Scientist: The target is an Immunity protein 35 domain-containing protein from Bifidobacterium: MDIHEAIKLAEQVYPNMGVFGAAQNDVAWIFGLDFKTAENHPSEVGLPQIAVDKQDGSIHQLTPGTDAFWHYMTPDTEEVPLSSL

The starting nanobody, numbered sequentially along its chain, is: QVQLVESGGGLVQAGGSLRLSCAASRRSHRPFTMAWFRQAPGKEREFVAKIRWSSGSTTYGDSVKGRFTISRDNAEYLVYLQMDSLKPEDTAVYYCAAGFNLNARTSPEDYDYWGQGTQVTVSS

Predicted starting complex, target first:
């Protein structure tokens, strides 16, 4: 799937948030999410970082040290400039 | 696993310079952001500088702007902190940190892996 489809899937799961950072590798799109408005911006419980699996579109929270984190954060992961979207 | 090893700390006179290095494993997962923090005795860990790995974009703490320069060597997975015009107030343990969060900024909580630290002592 392309990045726009992946963003749409991420926004369906996190409707109050938007993509403020992006990266990719062979297996996933990786998004840093943030609240769309200041009213939804609490004292920072930690902003979600997720993977969207390129094969099946499944969404995985990327908590450092977990199996999902190491599976989707491959050594070849590269940032995608949001300005190029 | 990400392993970070700092080097280059030591004793230097005020007005002098030091260069710190932070080595990350070449086969480890590449962080989005590398940073330096420092901690003086009895104080909280203070943000010094960060560099965004892909763009090379840098940010500095107010107390070090114009005196310190963070840089990277992509080929060797190295990060440097050049410290010029050193003051006694710069005396601290300096820590290298790696962030795998696309939103990493200037808080220690934004960083996932930390080195052991290297002591910098600036005498007057």
């Amino acid at each position: 799937m392309d990045i726009h489809e992946a963003i749409k899937l991420a926004e369906q799961v996190y409707p109050n948030m938007g993509v403020f950072g992006a990266a990719q590798n062979d297996v996933a799109w990786i998004f840093g999410l943030d609240f769309k408005t200041a009213e939804n911006h609490p004292s920072e419980v930690g902003l979600p970082q997720i993977a969207v699996d390129k094969q099946d579109g499944s969404i995985h929270q990327l908590t450092p040290g977990t199996d999902a984190f190491w599976h989707y954060m491959t050594p070849d992961t590269e940032e995608v400039p949001l300005s190029s979207l | 696993q990400v392993q970070l090893v700092e080097s280059g700390g030591g004793l230097v006179q005020a007005g002098g310079s030091l260069r710190l290095s932070c080595a990350a494993s070449r086969r480890s997962h590449r962080p989005f952001t590398m940073a330096w923090f420092r901690q003086a005795p009895g104080k909280e860990r203070e943000f010094v500088a960060k560099i965004r790995w892909s763009s090379g974009s840098t940010t500095y703490g107010d107390s070090v702007k114009g005196r310190f320069t963070i840089s990277r060597d992509n080929a060797e997975y190295l990060v440097y902190l050049q410290m010029d015009s050193l003051k006694p107030e710069d005396t601290a343990v300096y820590y290298c940190a790696a962030g795998f969060n696309l939103n990493a900024r200037t808080s220690p909580e934004d960083y996932d892996y930390w080195g052991q630290g290297t002591q910098v002592t600036v005498s007057s």

Every structure and binding outcome here is predicted, not measured.

What does H29F/R30H/L102S do?

Colleague: Binder H29 touches target W70, M73 and T74, R30 grazes target T77 and E78, and L102 nestles against target strand residues G21, A22 and I30 to G32. Predicted binding is far weaker, with no reliable placement. Losing leucine's hydrophobic bulk may contribute, though no swap is isolated.

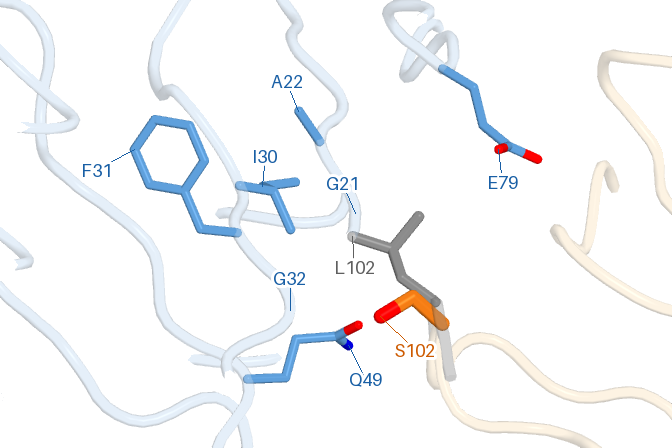
L102S is overlaid on the earlier pose near target G21, A22 and I30, with the old side chain gray, the new orange and the target blue. Here and below, any dashes link polar atoms that lie close in one sampled model; the text goes by what most predictions agree on, which may be fewer bonds.

Scientist: And R52I/L102F/D112S?

Colleague: Besides that leucine, this replaces R52, salt-bridged to target E79, and D112, against target P64. The modelled interface deteriorates sharply, leaving the pose uncertain. Isoleucine cannot form the bridge, and phenylalanine may crowd the strands.

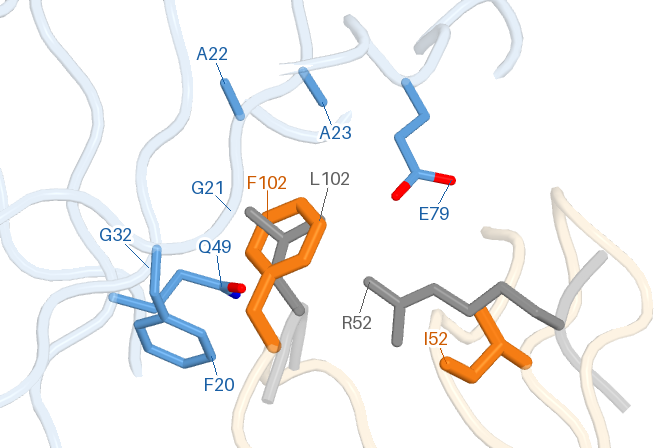
L102F and R52I appear with target G21, A22 and E79.

Scientist: What about R52K/N101F/D112Y?

Colleague: R52 and D112 have those same partners, while N101 brushes target L47 and Q49. Predicted binding is weaker. Yet lysine keeps the bridge, both new rings meet target P64, and F101 also meets Q49, so the contacts don't explain the loss.

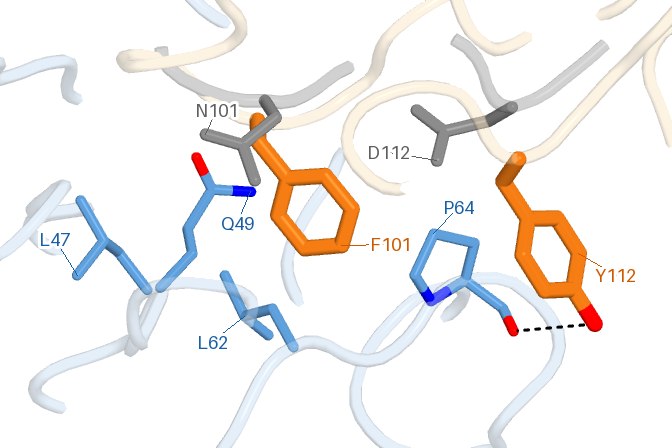
N101F and D112Y appear with target L47, Q49 and P64.

Scientist: How does R30F/S54K fare?

Colleague: R30 makes only glancing contact, and S54 hydrogen-bonds to target E79. Predicted binding is about unchanged, so the start remains the baseline. F30 finds no steady partner and K54 only skims target T77 and E78. A new hydrogen bond from binder N101 to target L47's backbone may compensate.

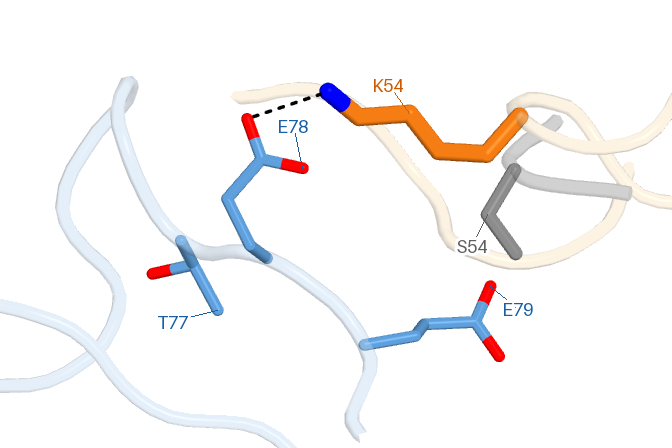
S54K is shown with target T77, E78 and E79.

Scientist: And F32Y/N101F?

Colleague: Binder F32 sits among target A23, M73, T77 and E79, while N101 hardly engages. Predicted binding is much weaker, and no dependable pose emerges. Tyrosine's hydroxyl may be awkward to bury, but N101F could share the blame.

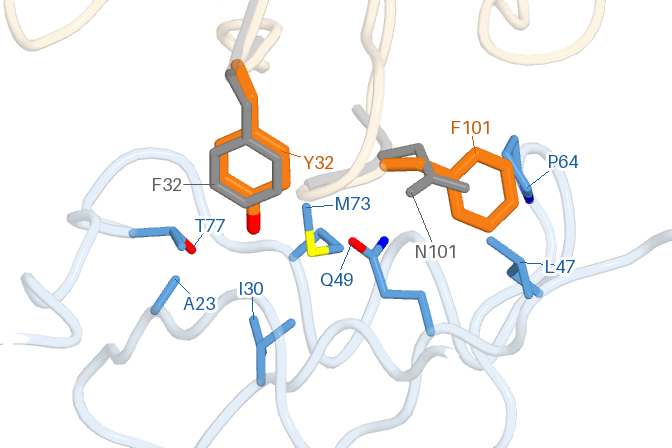
F32Y and N101F appear with target A23, Q49 and M73.

Scientist: What happens with S28G/H29P/N103L?

Colleague: S28 has no steady partner, while H29 and N103 hydrogen-bond to the target backbone at M73 and L33, respectively. The modelled interface improves, making this design the baseline. G28 brushes target W70 and P75, P29 rests against F69, W70 and M73, and L103 covers F20 and G32. Nonpolar packing seems to suit these patches better than the hydrogen bonds.

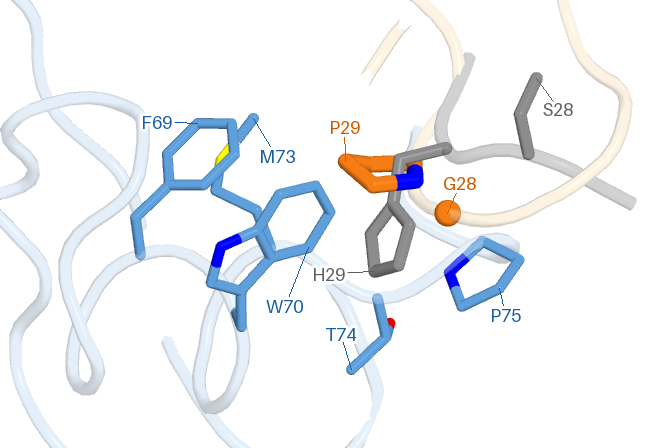
H29P and S28G appear with target F69, W70, M73 and P75.

Scientist: From there, R30W/R52N/F100N?

Colleague: R30 now forms a salt bridge with target E78, as R52 does with E79, and F100 lies against target F69 and M73. The modelled interface deteriorates badly, with no trustworthy pose. Removing two charge pairs and an aromatic contact together is probably too costly.

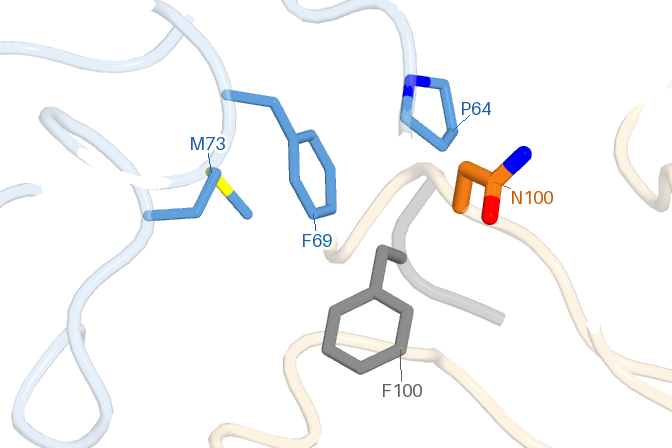
F100N is shown with target P64, F69 and M73.

Scientist: What does W53R do alone?

Colleague: W53, in CDR2, has no lasting target contact. Predicted binding is stronger, and the swap joins the baseline. R53 forms a salt bridge with target E78 and hydrogen-bonds to T77's backbone, while binder R30 gains a bond to target P75's backbone. Arginine likely complements this acidic loop.

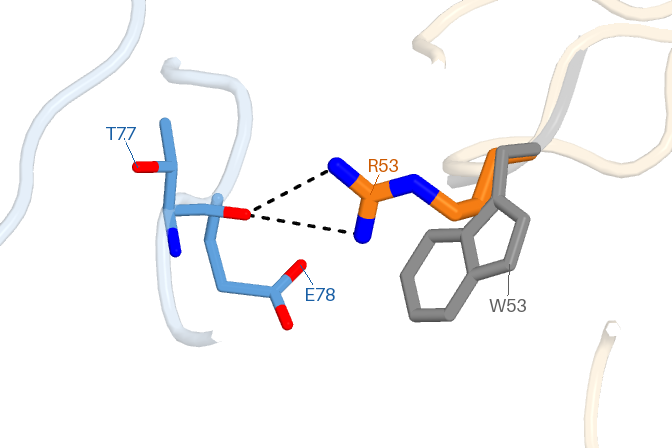
W53R is shown with target T77 and E78.

Scientist: And R30K/R53P/L102I?

Colleague: Both arginines engage target E78 and the nearby backbone, and L102 lies across the strands. The modelled interface deteriorates. K30 merely grazes target P75, P53 has no steady partner, and I102 loses packing with target A23, I30, F31 and Q49. Lost charge pairing and altered branching could both matter.

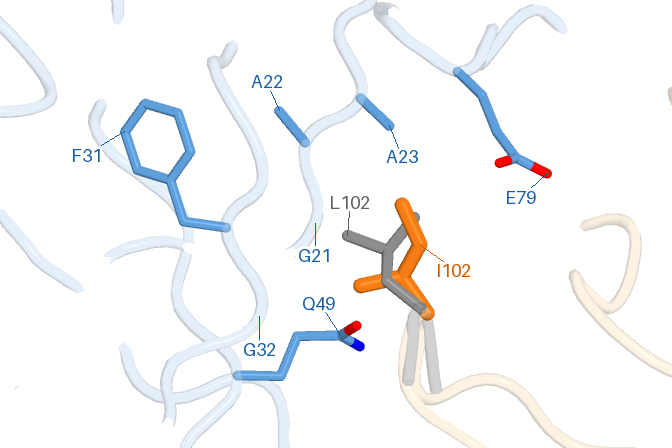
L102I is shown with target A22, A23, F31 and Q49.

Scientist: How about P29M/L103M?

Colleague: P29 touches target F69, W70 and M73, and L103 touches target F20 and G32. Predicted binding comes out weaker. M103 keeps both partners, but M29 retains only W70, and binder L102 loses its packing against target Q49. Proline's compact ring may fit the helix surface better.

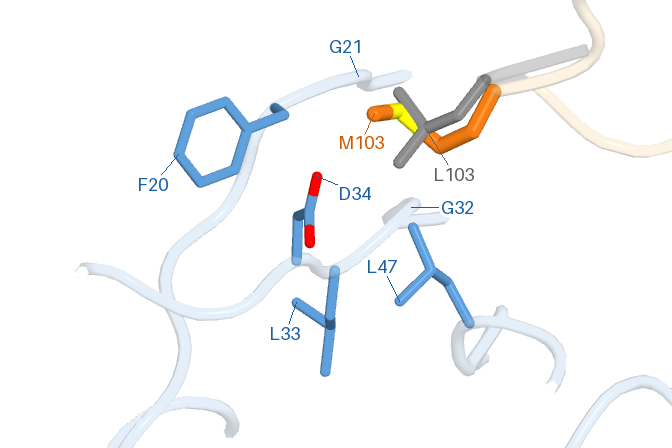
L103M is shown with target F20 and G32.

Scientist: What comes of M34I/D110G?

Colleague: Neither binder M34, in CDR1, nor D110, in CDR3, steadily touches the target. The modelled interface improves, and both swaps enter the baseline. The new residues make no steady contact either, though binder V2 now meets target W70 and R30 loses its bond to target P75. An indirect effect on loop shape is possible, but the contacts don't settle it.

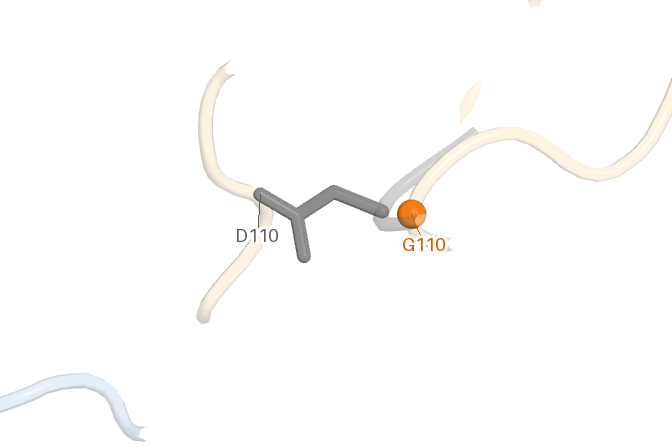
D110G is shown with no target residue near enough to draw.

Scientist: Then F32L/L103R/R105Y?

Colleague: Binder F32 touches target A23, M73, T77 and E79, L103 covers target F20, G32 and P42, and R105 forms a salt bridge with target E44. This design has weaker predicted binding. L32 keeps only M73, R103 touches F20 and pairs with target D34, and Y105 trades its bridge for contact with target V45. The losses at 32 and 105 plausibly dominate.

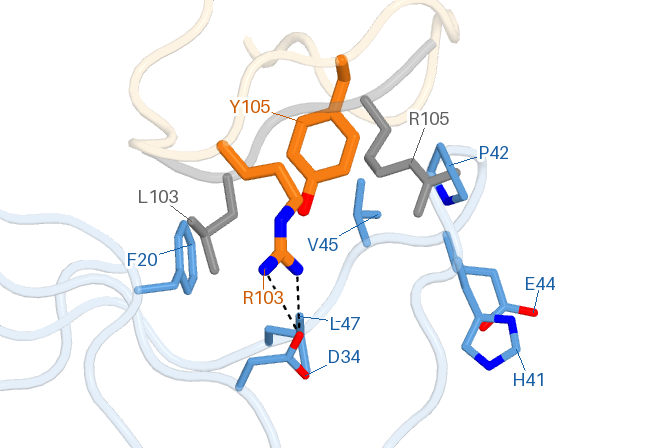
L103R and R105Y appear with target F20, D34, E44 and V45.

Scientist: And G28F/L103W?

Colleague: G28 skims target P75, and L103 occupies the F20 patch. Predicted binding is far weaker. F28 makes only light contact, while W103 leaves F20 and reaches target H41 and L47. Binder L102 loses target G32. Extra bulk may displace CDR3, or CDR1 may need glycine's flexibility.

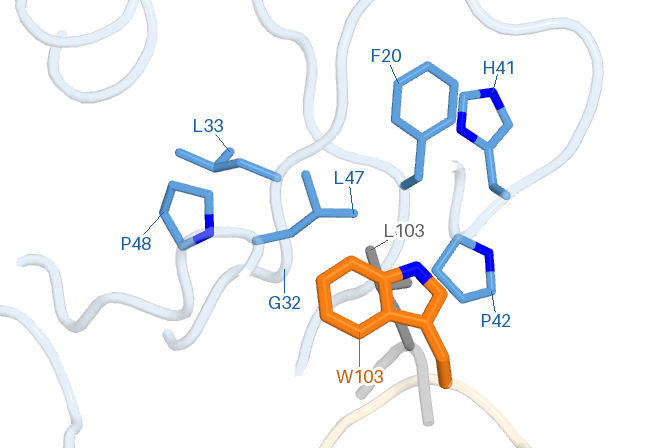
L103W is shown with target F20, H41, P42 and L47.

Scientist: What about L103R by itself?

Colleague: The leucine again starts against target F20, G32 and P42. Predicted binding holds about level, and the baseline keeps leucine. Arginine retains F20 and bridges to target D34, while binder L102 gains F20 but loses target G21 and G32. The charge pair may offset lost packing. This also points to F32L or R105Y in the earlier triple swap.

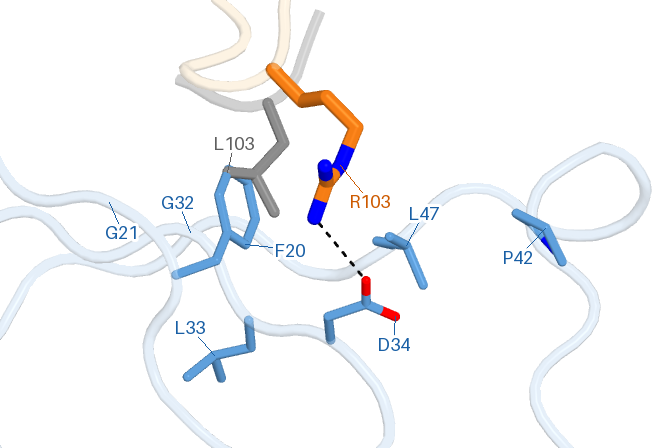
L103R is shown with target F20, G32 and D34.

Scientist: How does G28D/R30Y/L102I turn out?

Colleague: Binder G28 and R30 both graze target P75, and L102 sits on the strands. The modelled interface deteriorates greatly. D28 and Y30 still graze P75, but I102 loses target I30, F31 and G32, although binder S107 adds a backbone bond to target E44. Isoleucine's shape is again suspect, as are losing glycine and adding negative charge near an acidic loop.

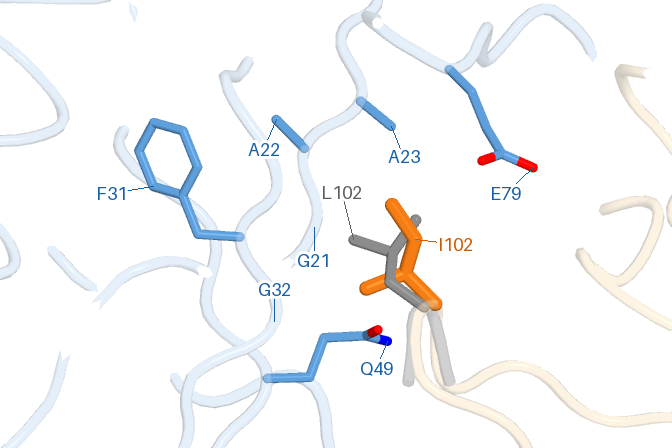
L102I is shown with target G21, A22, F31 and G32.

Scientist: And P29W/S107N?

Colleague: P29 lies against target F69, W70 and M73, and S107 hydrogen-bonds to target E44. Predicted binding becomes much weaker. W29 touches only W70, N107 has no steady partner, and binder V2 loses W70. Tryptophan may be too large, and the lost hydrogen bond may add to the cost.

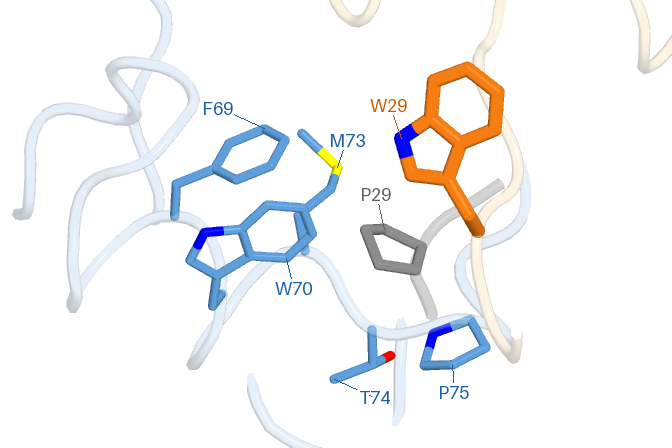
P29W is shown with target F69, W70 and M73.

Scientist: Which design is best overall?

Colleague: The one carrying S28G/H29P/M34I/W53R/N103L/D110G, with a confidently modelled interface and far stronger predicted binding than the start.

Its sequence is: QVQLVESGGGLVQAGGSLRLSCAASRRGPRPFTIAWFRQAPGKEREFVAKIRRSSGSTTYGDSVKGRFTISRDNAEYLVYLQMDSLKPEDTAVYYCAAGFNLLARTSPEGYDYWGQGTQVTVSS

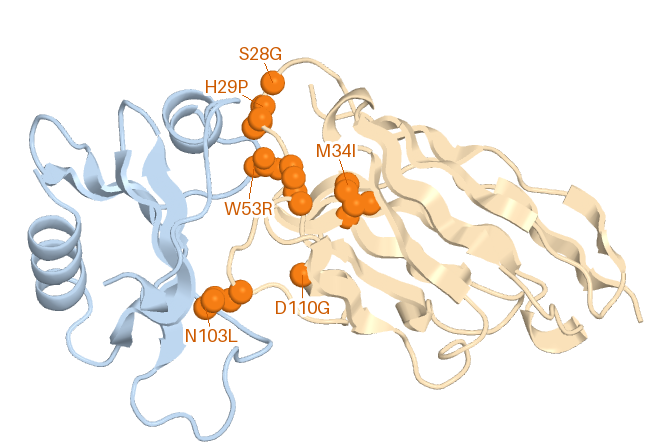
The final complex shows the target pale blue, the binder pale orange and the changed side chains as orange spheres.

Scientist: So what does this target want from a binder?

Colleague: The predictions favor closely fitted nonpolar contacts flanked by positive charge. Compact P29 and aromatic F32 and F100 gather around target M73 and the neighbouring helix. L102 covers the strands, and its backbone, like F100's, hydrogen-bonds to target Q49. Position 103 accepts leucine or arginine against target F20.

Binder arginines 52, 53 and 105 pair with target E79, E78 and E44, respectively, supported by hydrogen bonds from S54 and S107. Only W53R is an isolated gain; G28, I34 and G110 arrive with other swaps.

Although the losses all involve combined swaps, the predictions argue against bulky residues at 28 and 29, tryptophan at 103, replacing F32, F100 or L102, and stripping positive charge from positions facing the target's glutamates.